Shaping a minibinder against a YchJ-like protein from Parachlamydia

The target is a Parachlamydia protein containing a YchJ-like middle NTF2-like domain, and the sequence here may cover just one domain. Its binding site spans a helical face, neighbouring strands and several loops.

The target sequence: MAIFCPCDTGKLYEDCCQNLHNGAFPENALALMRSRYSAYALQLAAYIIRTTHLKNPHYDQDHRRWTREILCFCQNTIFHKLEILDFIDGEDEAYVTFDAHLIQDKQPLDLIEKSHFEKVNRQWLYRDACHITHS

The starting minibinder, 92 residues long: GEEERARALEEGANALIDKLRAVANDPRKPKVARHNARKLLASAERVRAKYRSGEMSFDDAAALLRFRVRFAHAGVGDPEVIDRIREILLRA

In silico complex, binder last:
Amino acid sequence: MAIFCPCDTGKLYEDCCQNLHNGAFPENALALMRSRYSAYALQLAAYIIRTTHLKNPHYDQDHRRWTREILCFCQNTIFHKLEILDFIDGEDEAYVTFDAHLIQDKQPLDLIEKSHFEKVNRQWLYRDACHITHS
Amino acid sequence: GEEERARALEEGANALIDKLRAVANDPRKPKVARHNARKLLASAERVRAKYRSGEMSFDDAAALLRFRVRFAHAGVGDPEVIDRIREILLRA
Repeated sequence: MAIFCPCDTGKLYEDCCQNLHNGAFPENALALMRSRYSAYALQLAAYIIRTTHLKNPHYDQDHRRWTREILCFCQNTIFHKLEILDFIDGEDEAYVTFDAHLIQDKQPLDLIEKSHFEKVNRQWLYRDACHITHS
Repeated sequence: GEEERARALEEGANALIDKLRAVANDPRKPKVARHNARKLLASAERVRAKYRSGEMSFDDAAALLRFRVRFAHAGVGDPEVIDRIREILLRA
């Protein structure tokens, strides 16, 4: 029935990421990033692939293999929480830094990433991850 | 064949774990990179152990390790080394 969106906005899925998963374009890179997190939680492998920039260093032309990998990851992972640490918006490029609180084998797997996004033909796409410099 | 794929999985898993351990223990690496490496290391070690014990299938172990390379490339640096590990695991 109604569920809270796994992207951790506190909204219901139908009021948050559902229409993005159904083809609406996210209004900014943060909305795209959250929609990808909820897509992982909901095992929507096709959404992950179609929102990945072709020049992403891990873009896999073998979509069947890539789908298998995404689903295996999703099925072995609890998407517990998502914390947005920073958002640098822009016209054609944007950056989101987040802490993904994942659980695998009953153990925390909290991963921090600064993700880079590019807008291509009015659609935000995941371009790559930035190197995390000093501190 | 299957024997070559199994060797690739073992080689790739060991290389990934060695790299993650090196980053986790390198004080010259950024704090976030060391944090991510520690988490990814523990996760990869559990996958290898489950595969070796028969608790996890070859196909699942290969998929999980190849997917972890995507996070390692993003989170721990040294893209040339990570790309080589990726290539090994793609043969699995």

The binder's second helix lies along the target strand that carries L109 to I112, while its third helix meets the target's helical E69, C72 and F73 and reaches the loop at H58. Every structure and outcome here comes from computation, with nothing measured at the bench. Each design is made from, and compared with, the best so far, which we call the working design.

What happens with R46→D/K50→R, both in the second helix? The pair is expected to hurt, and the starting design stays. Binder R46 lies against the target's D105 and Q107 and forms a salt bridge with D105, whereas aspartate puts a negative charge beside that same carboxylate. Arginine at position 50 keeps the bridge that lysine makes to D105. Repulsion at position 46 is therefore the likelier cause, although neither mutation is tested alone.

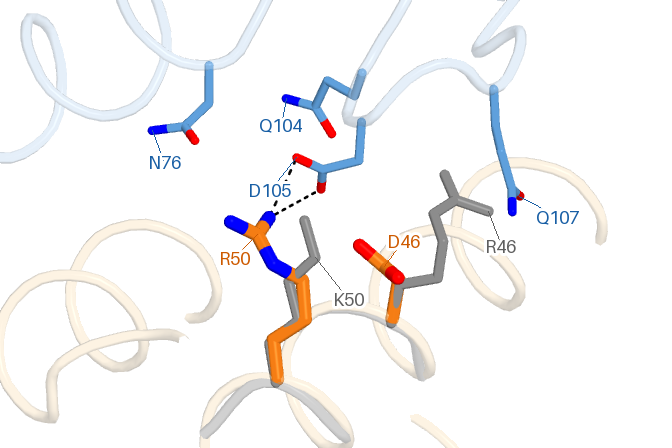
R46→D/K50→R beside target D105 and Q107, with old side chains in gray, new ones in orange and target residues in blue. Dashes in these pictures mark polar contacts in a single prediction; the text goes by what most predictions agree on, which may be fewer bonds.

How does K39→Q fare, earlier in the same helix? It is expected to help, and it enters the working design. Lysine rests against target L109. Glutamine keeps that contact, reaches target D110 and hydrogen bonds to its backbone, though binder N36 loses touch with target L111. A neutral amide is a good partner for the exposed backbone of a strand, which plausibly explains the gain.

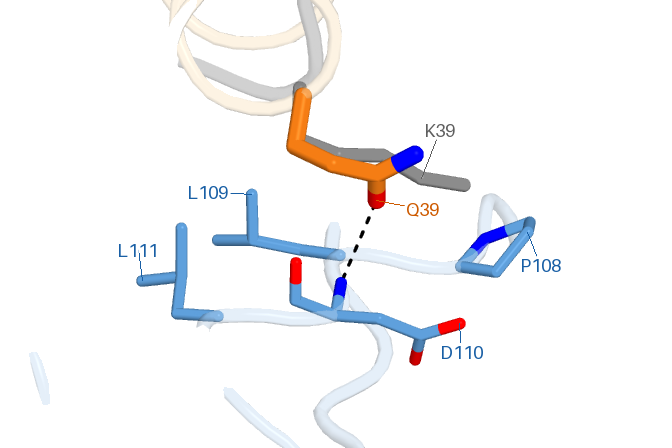
K39→Q beside target L109, D110 and L111.

What about F67→S/R70→N in the third helix? Little change is expected, so neither mutation is kept. Binder F67 nestles among target Y40, E69, I70 and F73, while serine only grazes F73. Asparagine at position 70 still contacts and hydrogen bonds to target H58, but lacks arginine's contact with W66 and salt bridge to E69. Other contacts shift too, including a new backbone hydrogen bond from binder H73 to target H131, yet they do not readily explain why such losses are tolerated.

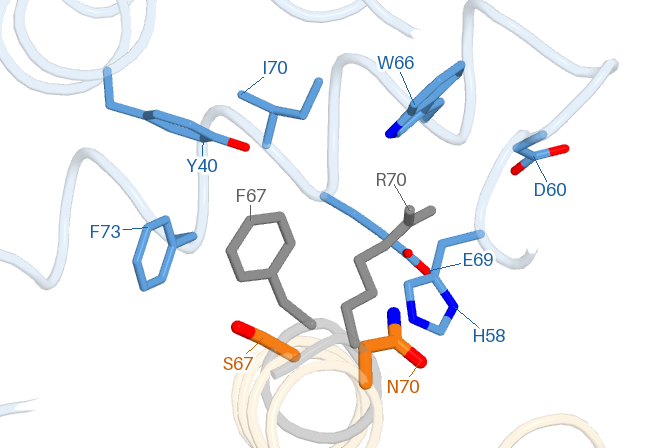
F67→S/R70→N among target Y40, H58, W66, E69 and F73.

Does N36→V, in the second helix, make a difference? This mutation is expected to hurt and is dropped. Asparagine hydrogen bonds to the backbone of target I112, and valine, with no polar group in its side chain, merely leans on that residue. The neighbouring binder H35 also loses its contact with I112 and its hydrogen bond to the target's D110 backbone. The asparagine seems to hold this part of the helix in register with the strand.

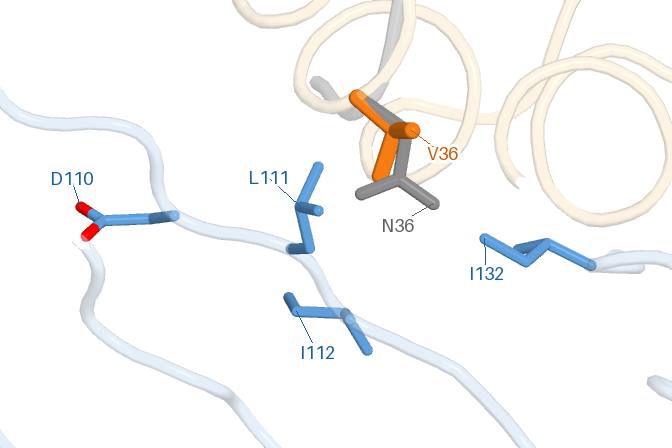
N36→V next to target D110, L111 and I112.

Where does D60→H/L64→F, in the third helix, take us? It is expected to hurt badly, and the working design stands. Histidine keeps aspartate's contact with target C72 and adds a hydrogen bond to N76. Phenylalanine keeps leucine's contacts with target C72 and N76 and extends to F73 and Q104. Binder R66 no longer rests against target E69, but the contacts hardly account for so large a setback. Two rings may simply crowd this helical face.

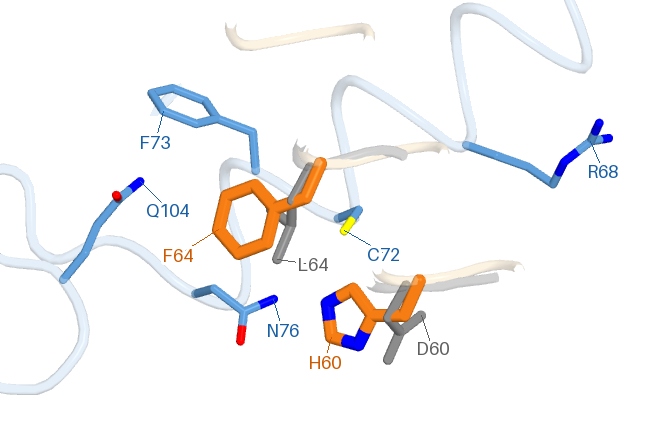
D60→H/L64→F facing target C72, F73, N76 and Q104.

What would you predict for D59→Q/F71→Y, in the same helix? The pair is expected to be neutral and is left behind. Binder D59 has no lasting partner on the target, and glutamine there reaches target R68. Tyrosine at position 71 sits against target F73 and L111 just as phenylalanine does, suggesting that the ring does the same job with or without a hydroxyl.

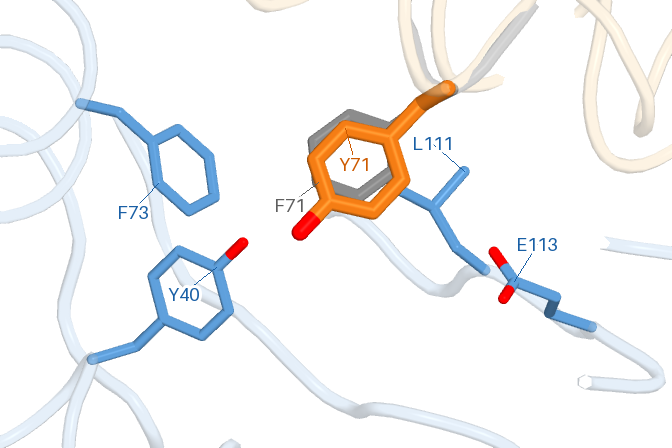
F71→Y against target F73 and L111.

Suppose we change both helices, with V32→I/A63→R? No real difference is expected, and the working design is unchanged. Isoleucine touches the same hydrophobic pair as valine, target I112 and I132. Arginine at position 63 retains alanine's contacts with target E69 and C72 and adds target R68, but that brings two positive charges close together. The extra contact and the repulsion may offset each other.

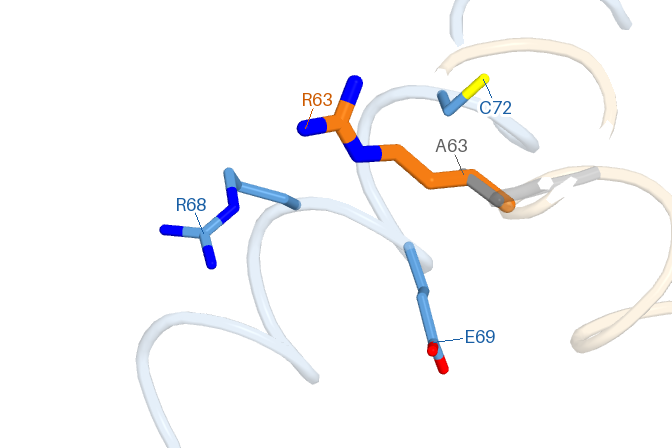
A63→R near target R68, E69 and C72.

And L64→N on its own? It is expected neither to help nor to hurt, so leucine stays. The binder's leucine touches target C72 and N76, while the polar asparagine touches only C72. Apparently neither the N76 contact nor a hydrophobic side chain is essential at this position.

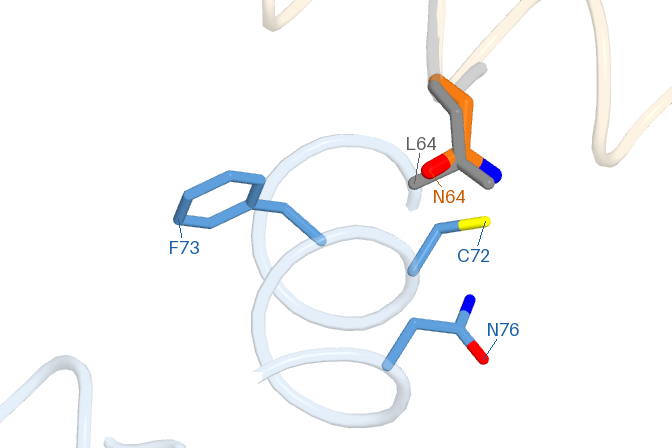
L64→N beside target C72, F73 and N76.

Back in the second helix, what comes of L40→Y/R46→S? This design is expected to hurt and is set aside. Tyrosine, like leucine, lies against target L111, but binder F71 loses its own contact with L111, and binder R66 stops resting on target E69. Serine at position 46 hydrogen bonds to target D105, in place of arginine's long reach across D105 and Q107. Both designs that remove R46 do worse, which hints that it matters, though the bulkier tyrosine could share the blame here.

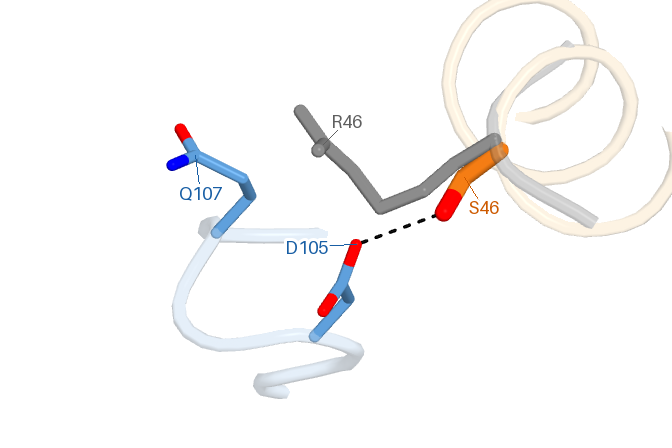
R46→S beside target D105 and Q107.

How do two aromatic residues in the third helix, D59→Y/R70→W, work out? They are expected to leave things much as they are, and are not carried forward. Tyrosine gives the idle position 59 a contact and a hydrogen bond with target R68. Tryptophan lies against target H58 and Y126, giving up arginine's hydrogen bond to the H58 backbone, its contact with W66 and its bridge to E69. Gains and losses may roughly balance.

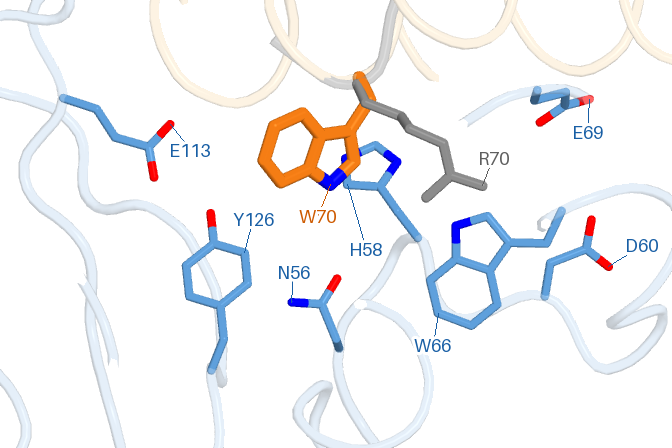
R70→W among target H58, W66, E69 and Y126.

What does N36→I do? It is expected to hurt a great deal, so asparagine remains. Like valine, isoleucine touches target I112 but cannot replace the hydrogen bond to its backbone. Binder H35 again lets go of target D110 and I112, and this time binder A74 also parts from target A129. Two single mutations now point the same way: a branched hydrophobic side chain appears to be a poor substitute for the amide.

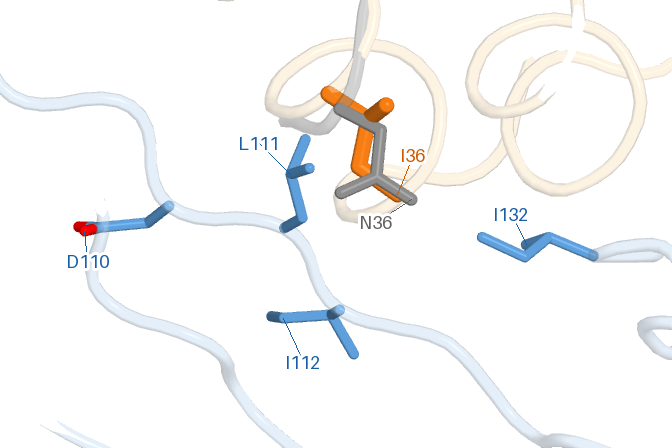
N36→I next to target D110, I112 and I132.

One residue over, what is the effect of H35→K? The mutation is expected to hurt and is not adopted. Histidine hydrogen bonds to the backbone of target D110 and rests on I112. Lysine abandons both for a salt bridge with target D99. We can infer that a flexible charge pair is worth less here than a compact ring fitted against the strand.

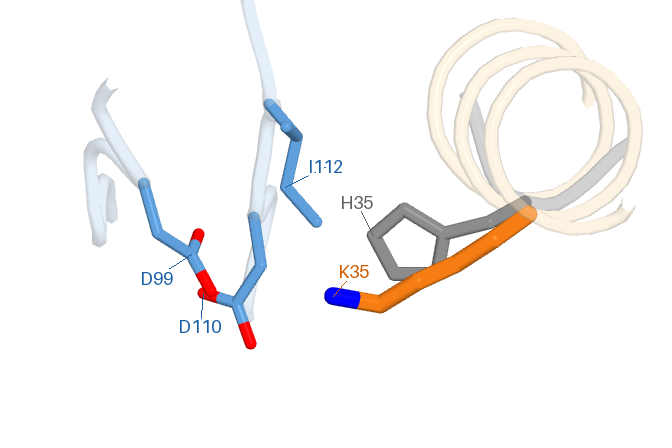
H35→K with target D99, D110 and I112.

How about V32→I/H73→Y, one mutation in each of these helices? The expected result is a tie, and the working design stays. Isoleucine again preserves valine's contacts with target I112 and I132. Binder H73 touches target H58, and tyrosine spreads further, onto P57 and H131. Covering more of these loops brings no evident benefit in this pairing.

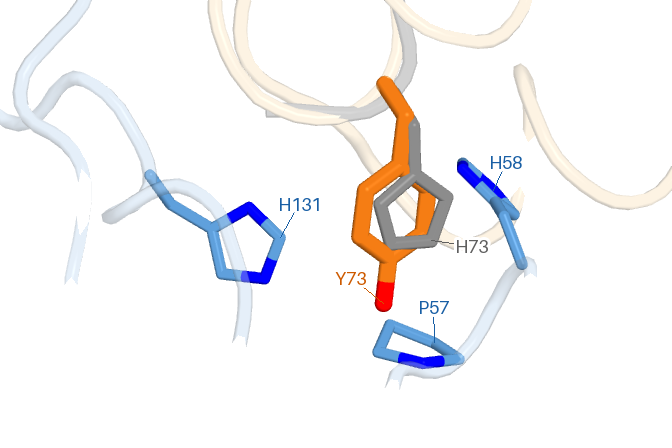
H73→Y beside target P57, H58 and H131.

What should we make of V32→F/R70→D? Together they are expected to hurt severely, and both are discarded. Phenylalanine keeps valine's contact with target I132 but loses I112. Aspartate still touches and hydrogen bonds to target H58, but loses W66 and the salt bridge to E69. Designs with asparagine or tryptophan at position 70 tolerate those same losses, so the missing bridge is an unlikely explanation by itself. A negative charge in the region of target E69, an oversized ring at binder position 32, or both could be responsible.

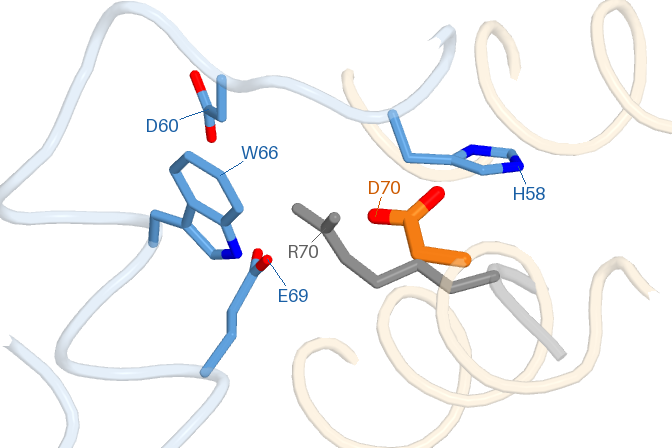
R70→D among target H58, D60, W66 and E69.

Out in the fourth helix, does R86→K matter? It is expected to have little effect, and arginine is retained. The arginine only brushes target D60, whereas lysine hydrogen bonds to target H58. The charge is conserved and the position seems peripheral, which may be why the new bond counts for little.

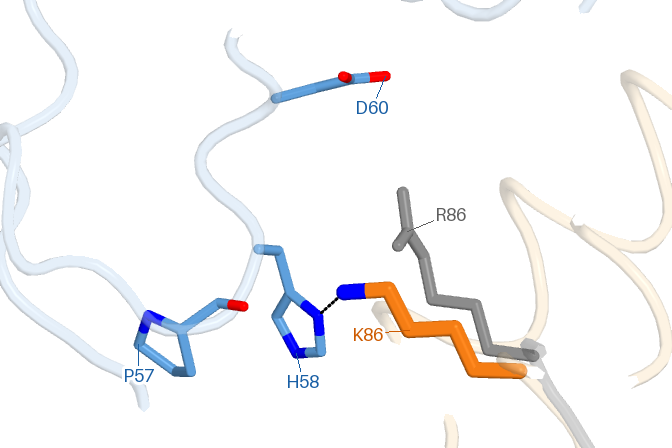
R86→K near target P57, H58 and D60.

What follows from A74→F/G75→M, adjacent in the third helix? This pair is expected to help, and it joins the working design. Alanine touches only target A129, while phenylalanine also reaches P57, H58 and D128. Glycine makes no consistent contact, while methionine lies along target L111 and E113. The larger side chains probably fill space left open over the target's strands and loop, but since they arrive together, neither can claim the credit alone.

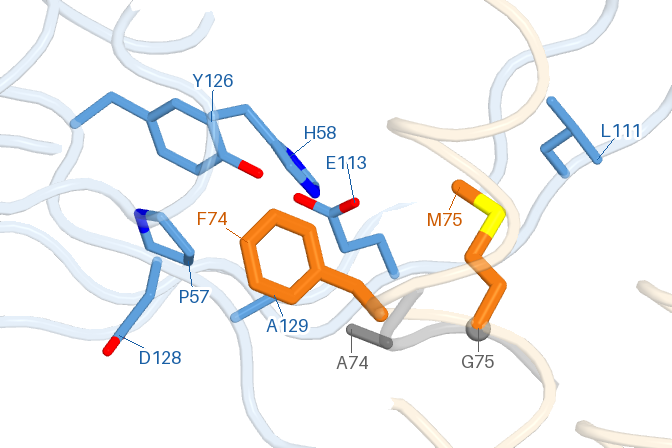
A74→F/G75→M among target P57, H58, L111, E113, D128 and A129.

The best design overall is thus K39→Q/A74→F/G75→M. It is predicted to improve on the start, and its interface is modelled with confidence.

Its sequence: GEEERARALEEGANALIDKLRAVANDPRKPKVARHNARQLLASAERVRAKYRSGEMSFDDAAALLRFRVRFAHFMVGDPEVIDRIREILLRA

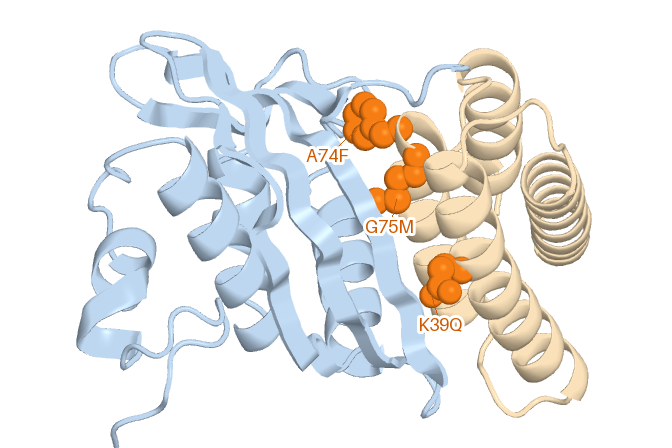
The whole final complex, with the target in pale blue, the binder in pale orange and the side chains of K39→Q/A74→F/G75→M as orange spheres.

So what does this target want from a binder? Along its strand, the predictions favor polar side chains that hydrogen bond to backbone: binder H35 and Q39 to target D110, and binder N36 to target I112. They favor a modest aliphatic residue nearby at binder position 32 and, on the evidence of paired mutations, positive charges at 46 and 50 facing target D105. In the third helix they favor large hydrophobic side chains at 74 and 75 together, while binder positions 59, 63, 64, 67, 70, 71 and 73, like 86 beyond them, each accept some substitution without evident gain.

The predictions argue against branched hydrophobic residues at binder position 36 and lysine at 35, and against the combinations R46→D/K50→R, L40→Y/R46→S, D60→H/L64→F and V32→F/R70→D. Extra contacts alone are a poor guide. The favored binder keeps its hydrogen bonds to the strand, complements the acidic D105 of the target, and covers the target surface around P57, E113 and A129.